# A nanobody at the tyrosine loop of an FHA domain

A tyrosine sits in a surface loop of our target, an FHA domain-containing protein from Cyanobacteriota. It offers a binder both an aromatic ring to lean on and a backbone to hydrogen-bond with. All structures and binding effects here are computed predictions, with no experimental measurements behind them.

Target sequence: MITLTLLHPLQSIPVQNWTFGTESVVRVGRSTDNDVVLYSAVVSRHHVELRQDGDQWKVVNLGTNGTYIDGKRVDECDAKDGLIIRLASSGPKIQIRLEGEDNENSSVGTTSKRSSKMNANDKSKDTLVNQDT

Starting nanobody: QVQLVETGGGLVQPGGSLRLSCTASGFTFSDSYMNWVRQAPGKGLEWLSRISGDGGSTKYADSVKGRFTISRDNAKNTLYLQMNSLQPDDTAVYFCARQIEDVPHALNAIESWGQGTQVTVSS

Computed backbone of the complex, before any changes:
């Protein structure tokens, strides 16, 4: 299970999250055919993918403006719990959370609880305050 | 470069009024939907209001409808939020937010954010 959280670029406040329980590829971009849609002009229509290979997730850049970790462009890297990527050097920030790696220190959202998606038996309800679509 | 700068926050007593301003630069202001969004202490982001580029269409969250009025002055590149009948649970950081795409009010459609201005409603 993987959760992507859109963060406010200056305040790192959670804006919106998406949780994927069964997918082996999560597509992120400006086009509405992505799994995570970000309507930023600097985001490519198909910008970055999170690909599961076995037990490990990888971040794979597809966007022309690049994907950045700590201000450095990456083409591909392993996804670690709590990793923050930025689409384009000045674009949206996405935090990646991985289920099954319960490292308390990597839950950097601190007071916010993110895991709100029902899986088989359990449901946690910690949702962003947002007007639905 | 795009900038959104909020001003007009402060301390106000319950029942009071406050007007927030957001000065925009680095883009064609009249081409963008503009939004107000707030974060109360210990809570997530709450969308409050949106106004179309020409000012002809406005929308409000139920929590502020009738008390808050969004407006814009395209000649001054300025967005406004008039807040009346303020109560303690209106205490929050208020953000000006630019939206380019004509989609329903969606926080993932915000292209640019301001840094926010603090509003505190307290006796």
């Amino acid at each position: 299970m993987i959760t992507l959280t859109l963060l406010h670029p200056l305040q790192s406040i959670p804006v919106q999250n998406w949780t994927f329980g069964t997918e082996s590829v999560v597509r992120v971009g400006r086009s509405t055919d992505n799994d995570v849609v970000l309507y930023s002009a600097v985001v490519s229509r198909h910008h970055v993918e999170l690909r599961q290979d076995g037990d490990q997730w990888k971040v794979v850049n597809l966007g022309t403006n690049g994907t950045y970790i700590d201000g450095k462009r990456v083409d591909e890297c392993d996804a670690k719990d709590g990793l923050i990527i930025r689409l384009a050097s000045s674009g949206p920030k996405i935090q990646i959370r991985l289920e099954g790696e319960d490292n308390e220190n990597s839950s950097v959202g601190t007071t916010s609880k993110r895991s709100s998606k029902m899986n088989a038996n359990d449901k946690s309800k910690d949702t962003l305050v947002n007007q639905d679509t | 470069q795009v900038q959104l700068v909020e001003t007009g926050g402060g301390l106000v007593q319950p029942g009071g009024s406050l007007r927030l301003s957001c000065t925009a630069s680095g883009f064609t202001f009249s081409d963008s939907y503009m939004n107000w969004v707030r974060q109360a202490p210990g809570k997530g982001l709450e969308w409050l209001s949106r106004i179309s580029g020409d000012g002809g269409s406005t929308k409000y969250a139920d929590s502020v409808k009738g008390r808050f009025t969004i407006s814009r002055d395209n000649a001054k590149n300025t967005l406004y939020l008039q807040m009346n009948s303020l109560q303690p649970d209106d205490t929050a950081v208020y953000f000006c937010a630019r939206q380019i795409e004509d989609v329903p009010h969606a926080l993932n459609a915000i292209e640019s954010w301001g840094q926010g201005t603090q509003v505190t409603v307290s006796s």

Residues are numbered sequentially along each chain, without an antibody numbering scheme. In the starting model, the binder's CDR3 loop gathers E101, V103, N108 and A109 around target Y39. Its framework residues L45, F95 and W113 cover a neighboring stretch, from target H8 to V15. Each trial alters the parent sequence, meaning the best design so far, and is compared with it.

## CDR3 beside the target's strands

Problem: What happens when CDR3 takes H105G and L107W together?

Solution: The variant is a better predicted binder and becomes the parent sequence. Binder L107 touches only target V15, whereas the larger tryptophan also reaches Q16 and L128 in a shifted pose. Position 105 stays peripheral, grazing target Q131 as histidine and V129 as glycine. The added packing may help, but neither change is tested alone.

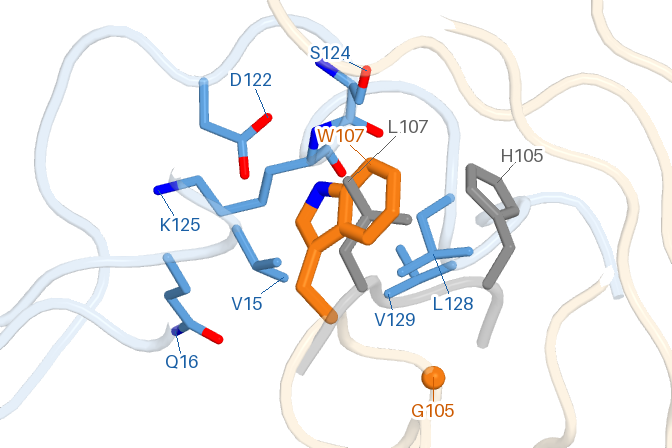
H105G and L107W near target V15, Q16, L128 and V129, with old side chains in gray, new ones in orange and target residues in blue. In every panel, a dashed line is a polar contact in that particular model; some don't hold up in repeat predictions, and the text doesn't count them.

Problem: How does the design respond to N108A, in CDR3?

Solution: Predicted binding is much weaker, so N108 stays. The asparagine hydrogen-bonds to the backbone of target V37 and rests against W18 and Y39, while its own backbone bonds to target Q16 and Y39. Alanine yields no reliable model of the complex. Its methyl group cannot form the bond to V37, which is a plausible cause.

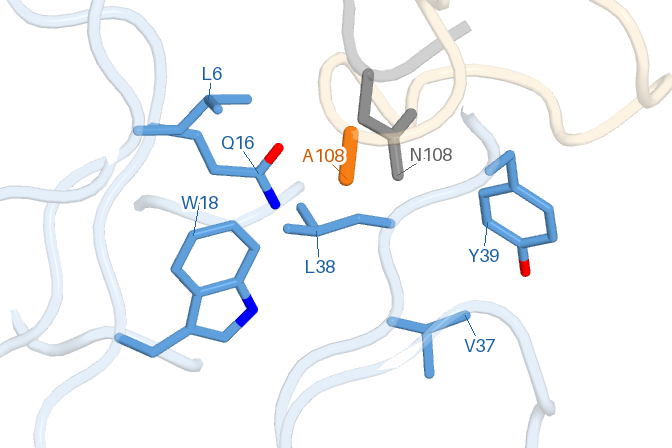
N108A beside target Q16, W18, V37 and Y39.

## CDR3 along the tyrosine loop

Problem: What comes of combining S52T in CDR2 with E101I and W107L in CDR3?

Solution: This design far outperforms the parent sequence in silico, and all three changes carry forward. Binder E101 has no steady contact in the parent sequence, but isoleucine lies against target R30, Y39 and S40. The pose moves, bringing binder I100 onto target A41. The restored L107 again touches just target V15, and neither residue at 52 holds a contact. The new nonpolar packing looks the likeliest source of the gain, though this trial cannot divide the credit.

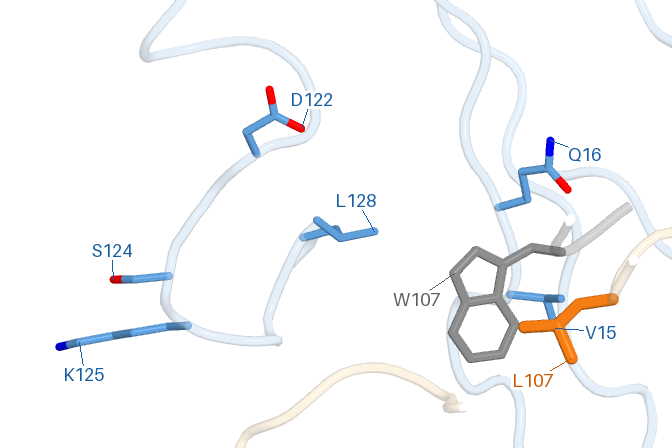
W107L beside target V15, Q16 and L128.

Problem: How do the adjacent CDR3 changes Q99S, I100A and I101L fare?

Solution: They make a much poorer predicted binder and are dropped. The short alanine at 100 loses target A41, and leucine at 101 keeps target Y39 but gives up R30 and S40. Position 99 has no steady contact either way. As the pose shifts, binder F95 leaves target I13, and hydrogen bonds disappear between binder E111 and target S40 and between binder G114 and target H8.

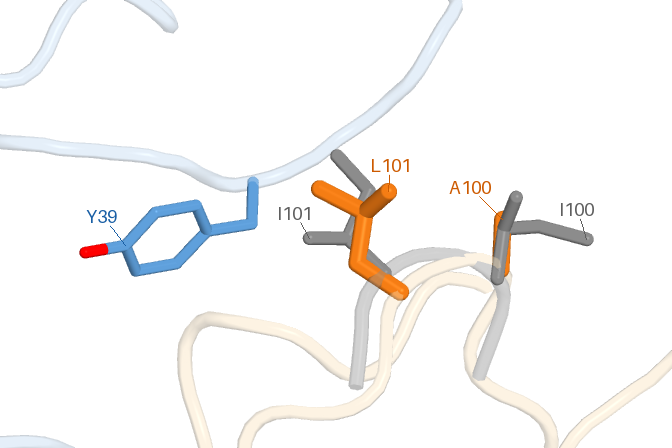
I100A and I101L near target Y39, with the old binder overlaid on the new pose.

Problem: What about exchanging nonpolar side chains through I101L, L107I and A109V?

Solution: Predicted binding falls sharply, and the parent sequence stands. There, I101 meets target R30, Y39 and S40, L107 meets target V15, and A109 meets target Y39. The variant cannot be placed with confidence, so its contacts are unknown. Since all three positions remain hydrophobic, shape or size probably matters at one or more of them.

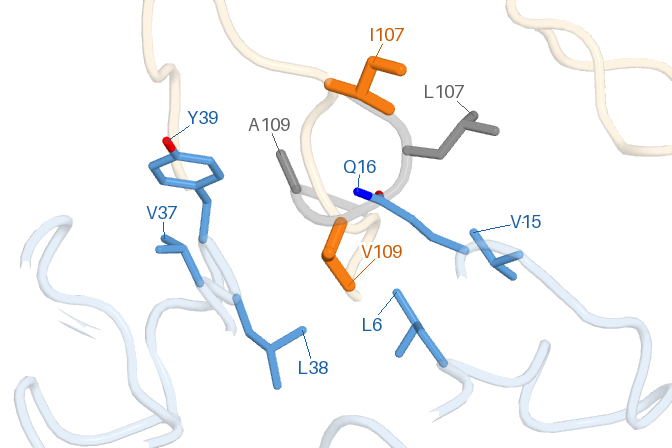
L107I and A109V overlaid on the earlier pose, near target V15, Q16 and Y39.

Problem: What does valine do at binder position 108, as N108V?

Solution: It underperforms badly in silico and is not kept. N108 touches target Q16 and Y39 and hydrogen-bonds to the backbones of V37 and Y39, while the valine variant finds no dependable pose. Valine is nearer to asparagine in size than alanine is, so the two results point to a need for the polar amide.

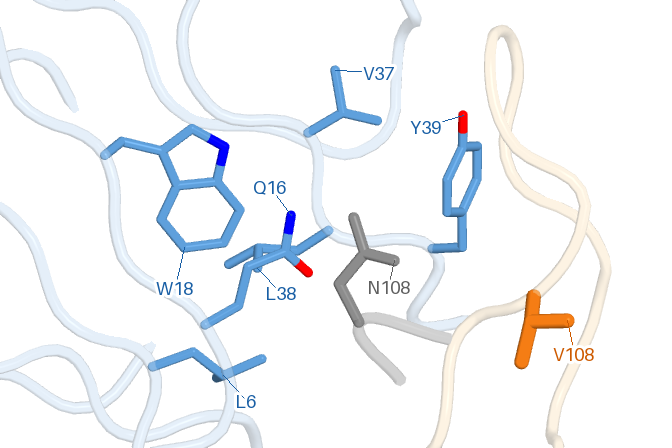
N108V overlaid on the earlier pose, beside target Q16, W18, V37 and Y39.

Problem: What if I101E returns the starting glutamate to CDR3?

Solution: The result is a far poorer predicted binder, so I101 remains. Glutamate only brushes target Y39, where isoleucine covers R30, Y39 and S40, and the altered pose separates binder I100 from target A41. This single change isolates the value of I101. Although target R30 could in principle pair with a carboxylate, the patch appears to prefer nonpolar packing.

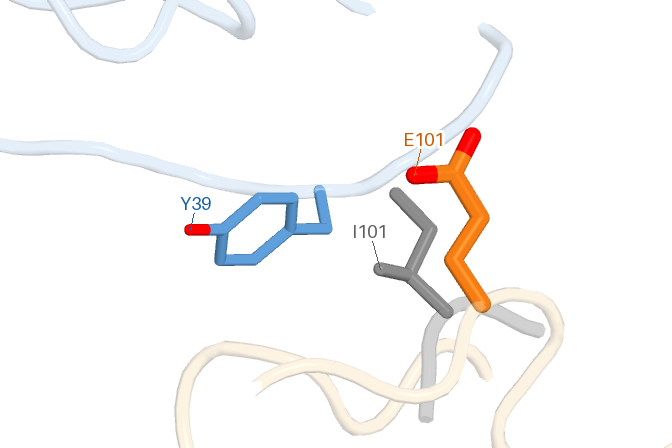
I101E near target Y39, with the old binder overlaid on the new pose.

Problem: How does I101V, which trims a single carbon from the binder, compare?

Solution: Predicted binding is much weaker, and the change is discarded. Valine still touches target Y39, but the pose moves and R30 and S40 are lost. Valine branches just as isoleucine does, which suggests that the extra reach matters.

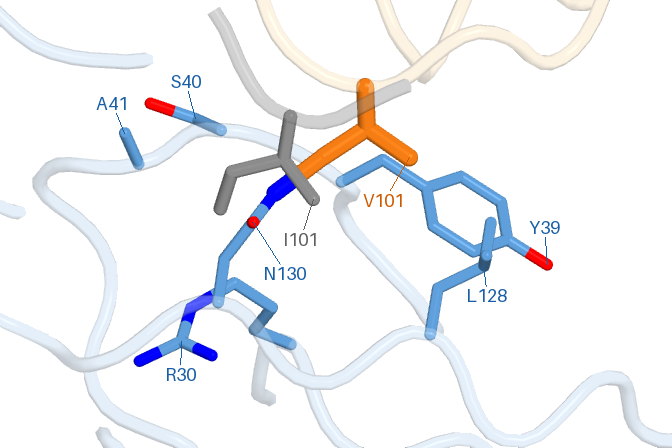
I101V among target R30, Y39, S40 and A41.

Problem: And if I101V comes with its CDR3 neighbor I100L?

Solution: The pair underperforms the parent sequence by a wide margin in silico, and both isoleucines stay. Binder L100 loses target A41, and V101 again keeps only target Y39. In the shifted pose, binder N108 gains a backbone hydrogen bond to target Q16 and a contact with W18, apparently too little to compensate.

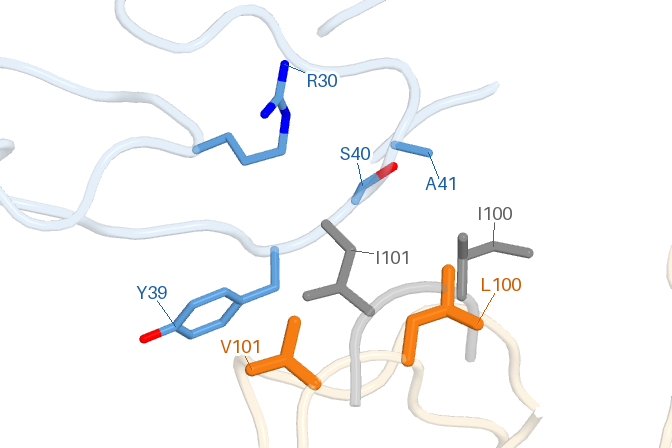
I100L and I101V beside target R30, Y39, S40 and A41.

Problem: What do Q99S and I101L do with binder I100 left in place?

Solution: This is a much poorer predicted binder, and neither change is kept. Leucine at 101 holds target Y39 without R30 or S40, and binder F95 slips off target I13 as the pose changes. Position 99 still lacks a steady contact. Leucine's different branching may fit the patch poorly, but an effect of Q99S on loop shape cannot be excluded.

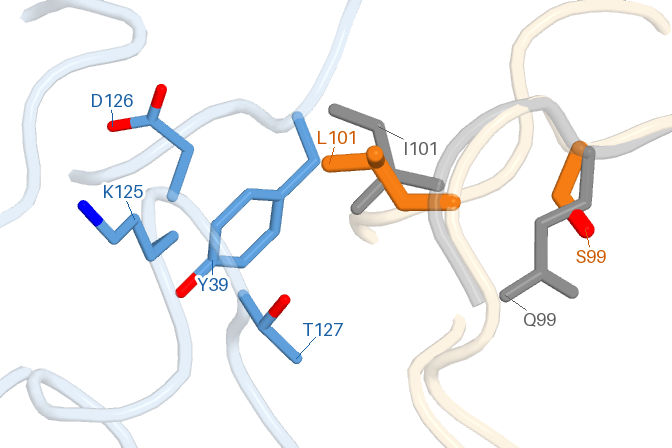
Q99S and I101L with target Y39, K125, D126 and T127.

## CDR1, outside the contact surface

Problem: What is the effect of adding a negative charge to CDR1 with S32D?

Solution: Predicted binding is stronger, and this becomes the parent sequence. The pose shifts, yet neither serine nor aspartate makes a steady contact with the target. The contacts do not explain the gain.

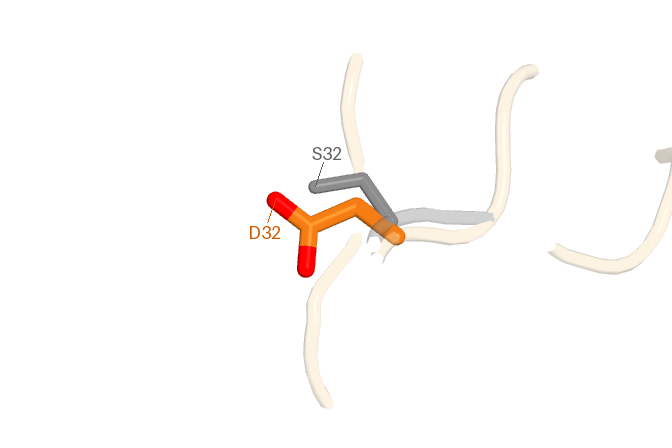
S32D, with no target residue close enough to be drawn.

## CDR3 around target Y39 and A41

Problem: How does A109L, a larger side chain in CDR3, fare?

Solution: It greatly underperforms in silico, so A109 stays. Alanine sits against target Y39, and with leucine no convincing complex emerges. There may be little room beside the ring for more than a methyl group.

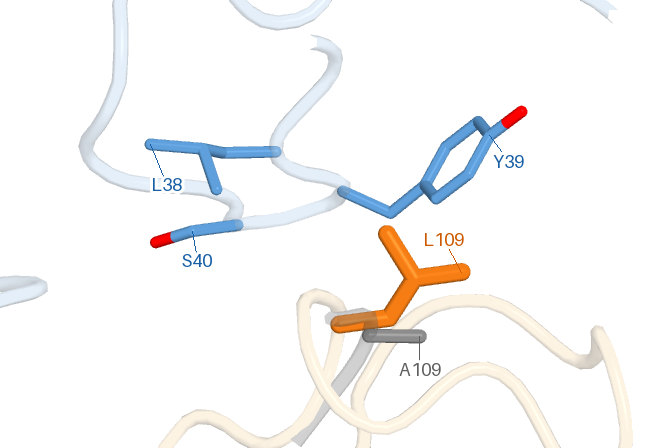
A109L overlaid on the earlier pose, beside target L38, Y39 and S40.

Problem: What happens when I100T and A109D make CDR3 more polar?

Solution: Predicted binding is far weaker, and the parent sequence is retained. Threonine at 100 only skims target A41, where isoleucine packs against it. Aspartate at 109 keeps alanine's contact with target Y39, but the pose shifts and binder I101 loses target R30. Reduced nonpolar packing, the cost of a charge beside the ring, or both could be responsible.

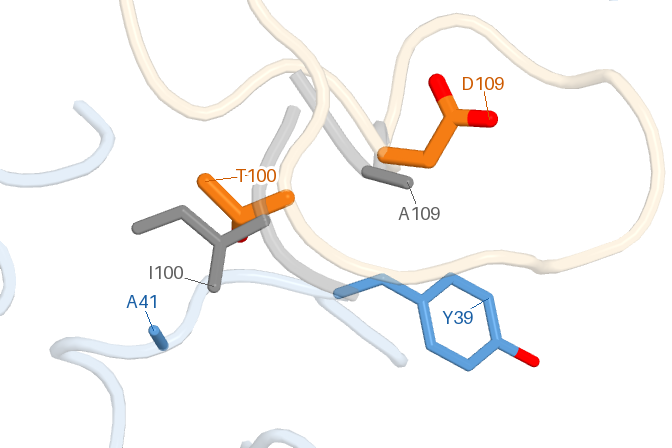
I100T and A109D beside target Y39 and A41.

Problem: What does an aromatic side chain bring to the binder with I101W?

Solution: It gives a poorer predicted binder and is dropped, though the loss is milder than with glutamate or valine. Tryptophan preserves isoleucine's contacts with target R30, Y39 and S40 and adds A41. Covering the patch may limit the damage, while the bulky ring may force the accompanying shift in pose. Touching more residues does not guarantee a better fit.

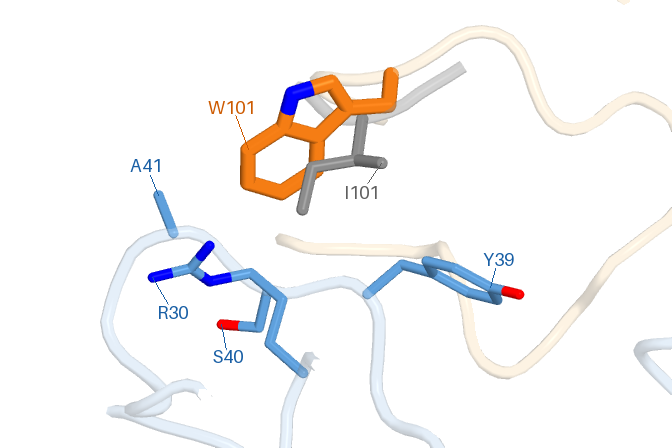
I101W among target R30, Y39, S40 and A41.

Problem: How do I100D and N108F behave together in CDR3?

Solution: The variant falls far behind the parent sequence in silico and is set aside. It has no trustworthy pose to inspect. Aspartate puts a charge where I100 meets target A41, and phenylalanine removes the amide that bonds to the backbone of target V37. Either could account for the loss.

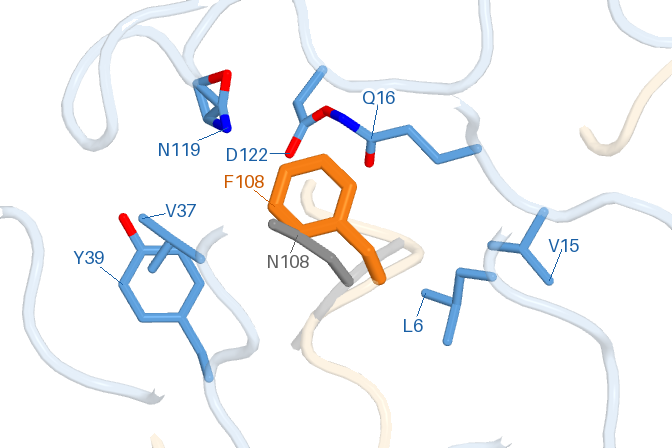
N108F overlaid on the earlier pose, near target V15, Q16, V37 and Y39.

## The whole interface

The best design comes from the S32D trial and is a far better predicted binder than the start. It carries S32D, S52T, E101I and H105G, with leucine restored at 107, and its interface is modelled with confidence.

Final sequence: QVQLVETGGGLVQPGGSLRLSCTASGFTFSDDYMNWVRQAPGKGLEWLSRITGDGGSTKYADSVKGRFTISRDNAKNTLYLQMNSLQPDDTAVYFCARQIIDVPGALNAIESWGQGTQVTVSS

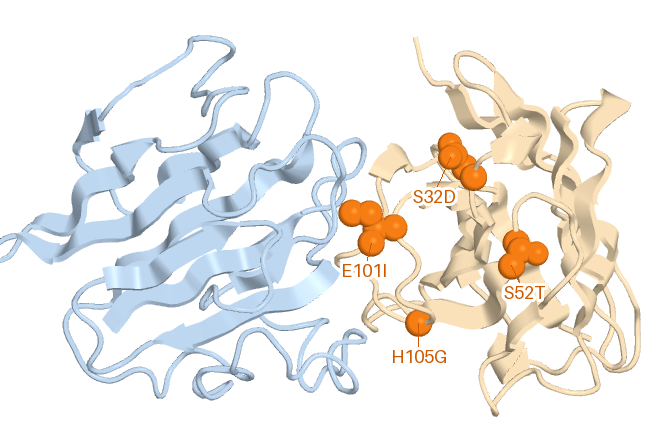
The final complex, with the target in pale blue, the binder in pale orange and side chains that differ from the start as orange spheres.

The predictions favor a closely fitted CDR3 around target Y39. Binder position 101 does best with isoleucine, which spans target R30, Y39 and S40. Position 108 favors asparagine, whose amide can bond to the backbone of target V37, and position 109 favors a small alanine against the ring. Isoleucine also seems preferred at 100, against target A41, though it is never changed alone.

The modelled interface also rests on binder L107 against target V15 and on residues no trial varies. These include V103 on target Y39, E111 hydrogen-bonding to target S40 and A41, and the nonpolar framework residues L45, F95 and W113 along target H8 to V15.

The predictions argue against replacing N108 with a nonpolar residue, enlarging A109, or making I101 shorter, acidic or much bulkier. At these positions, they favor a particular shape as well as a particular chemistry.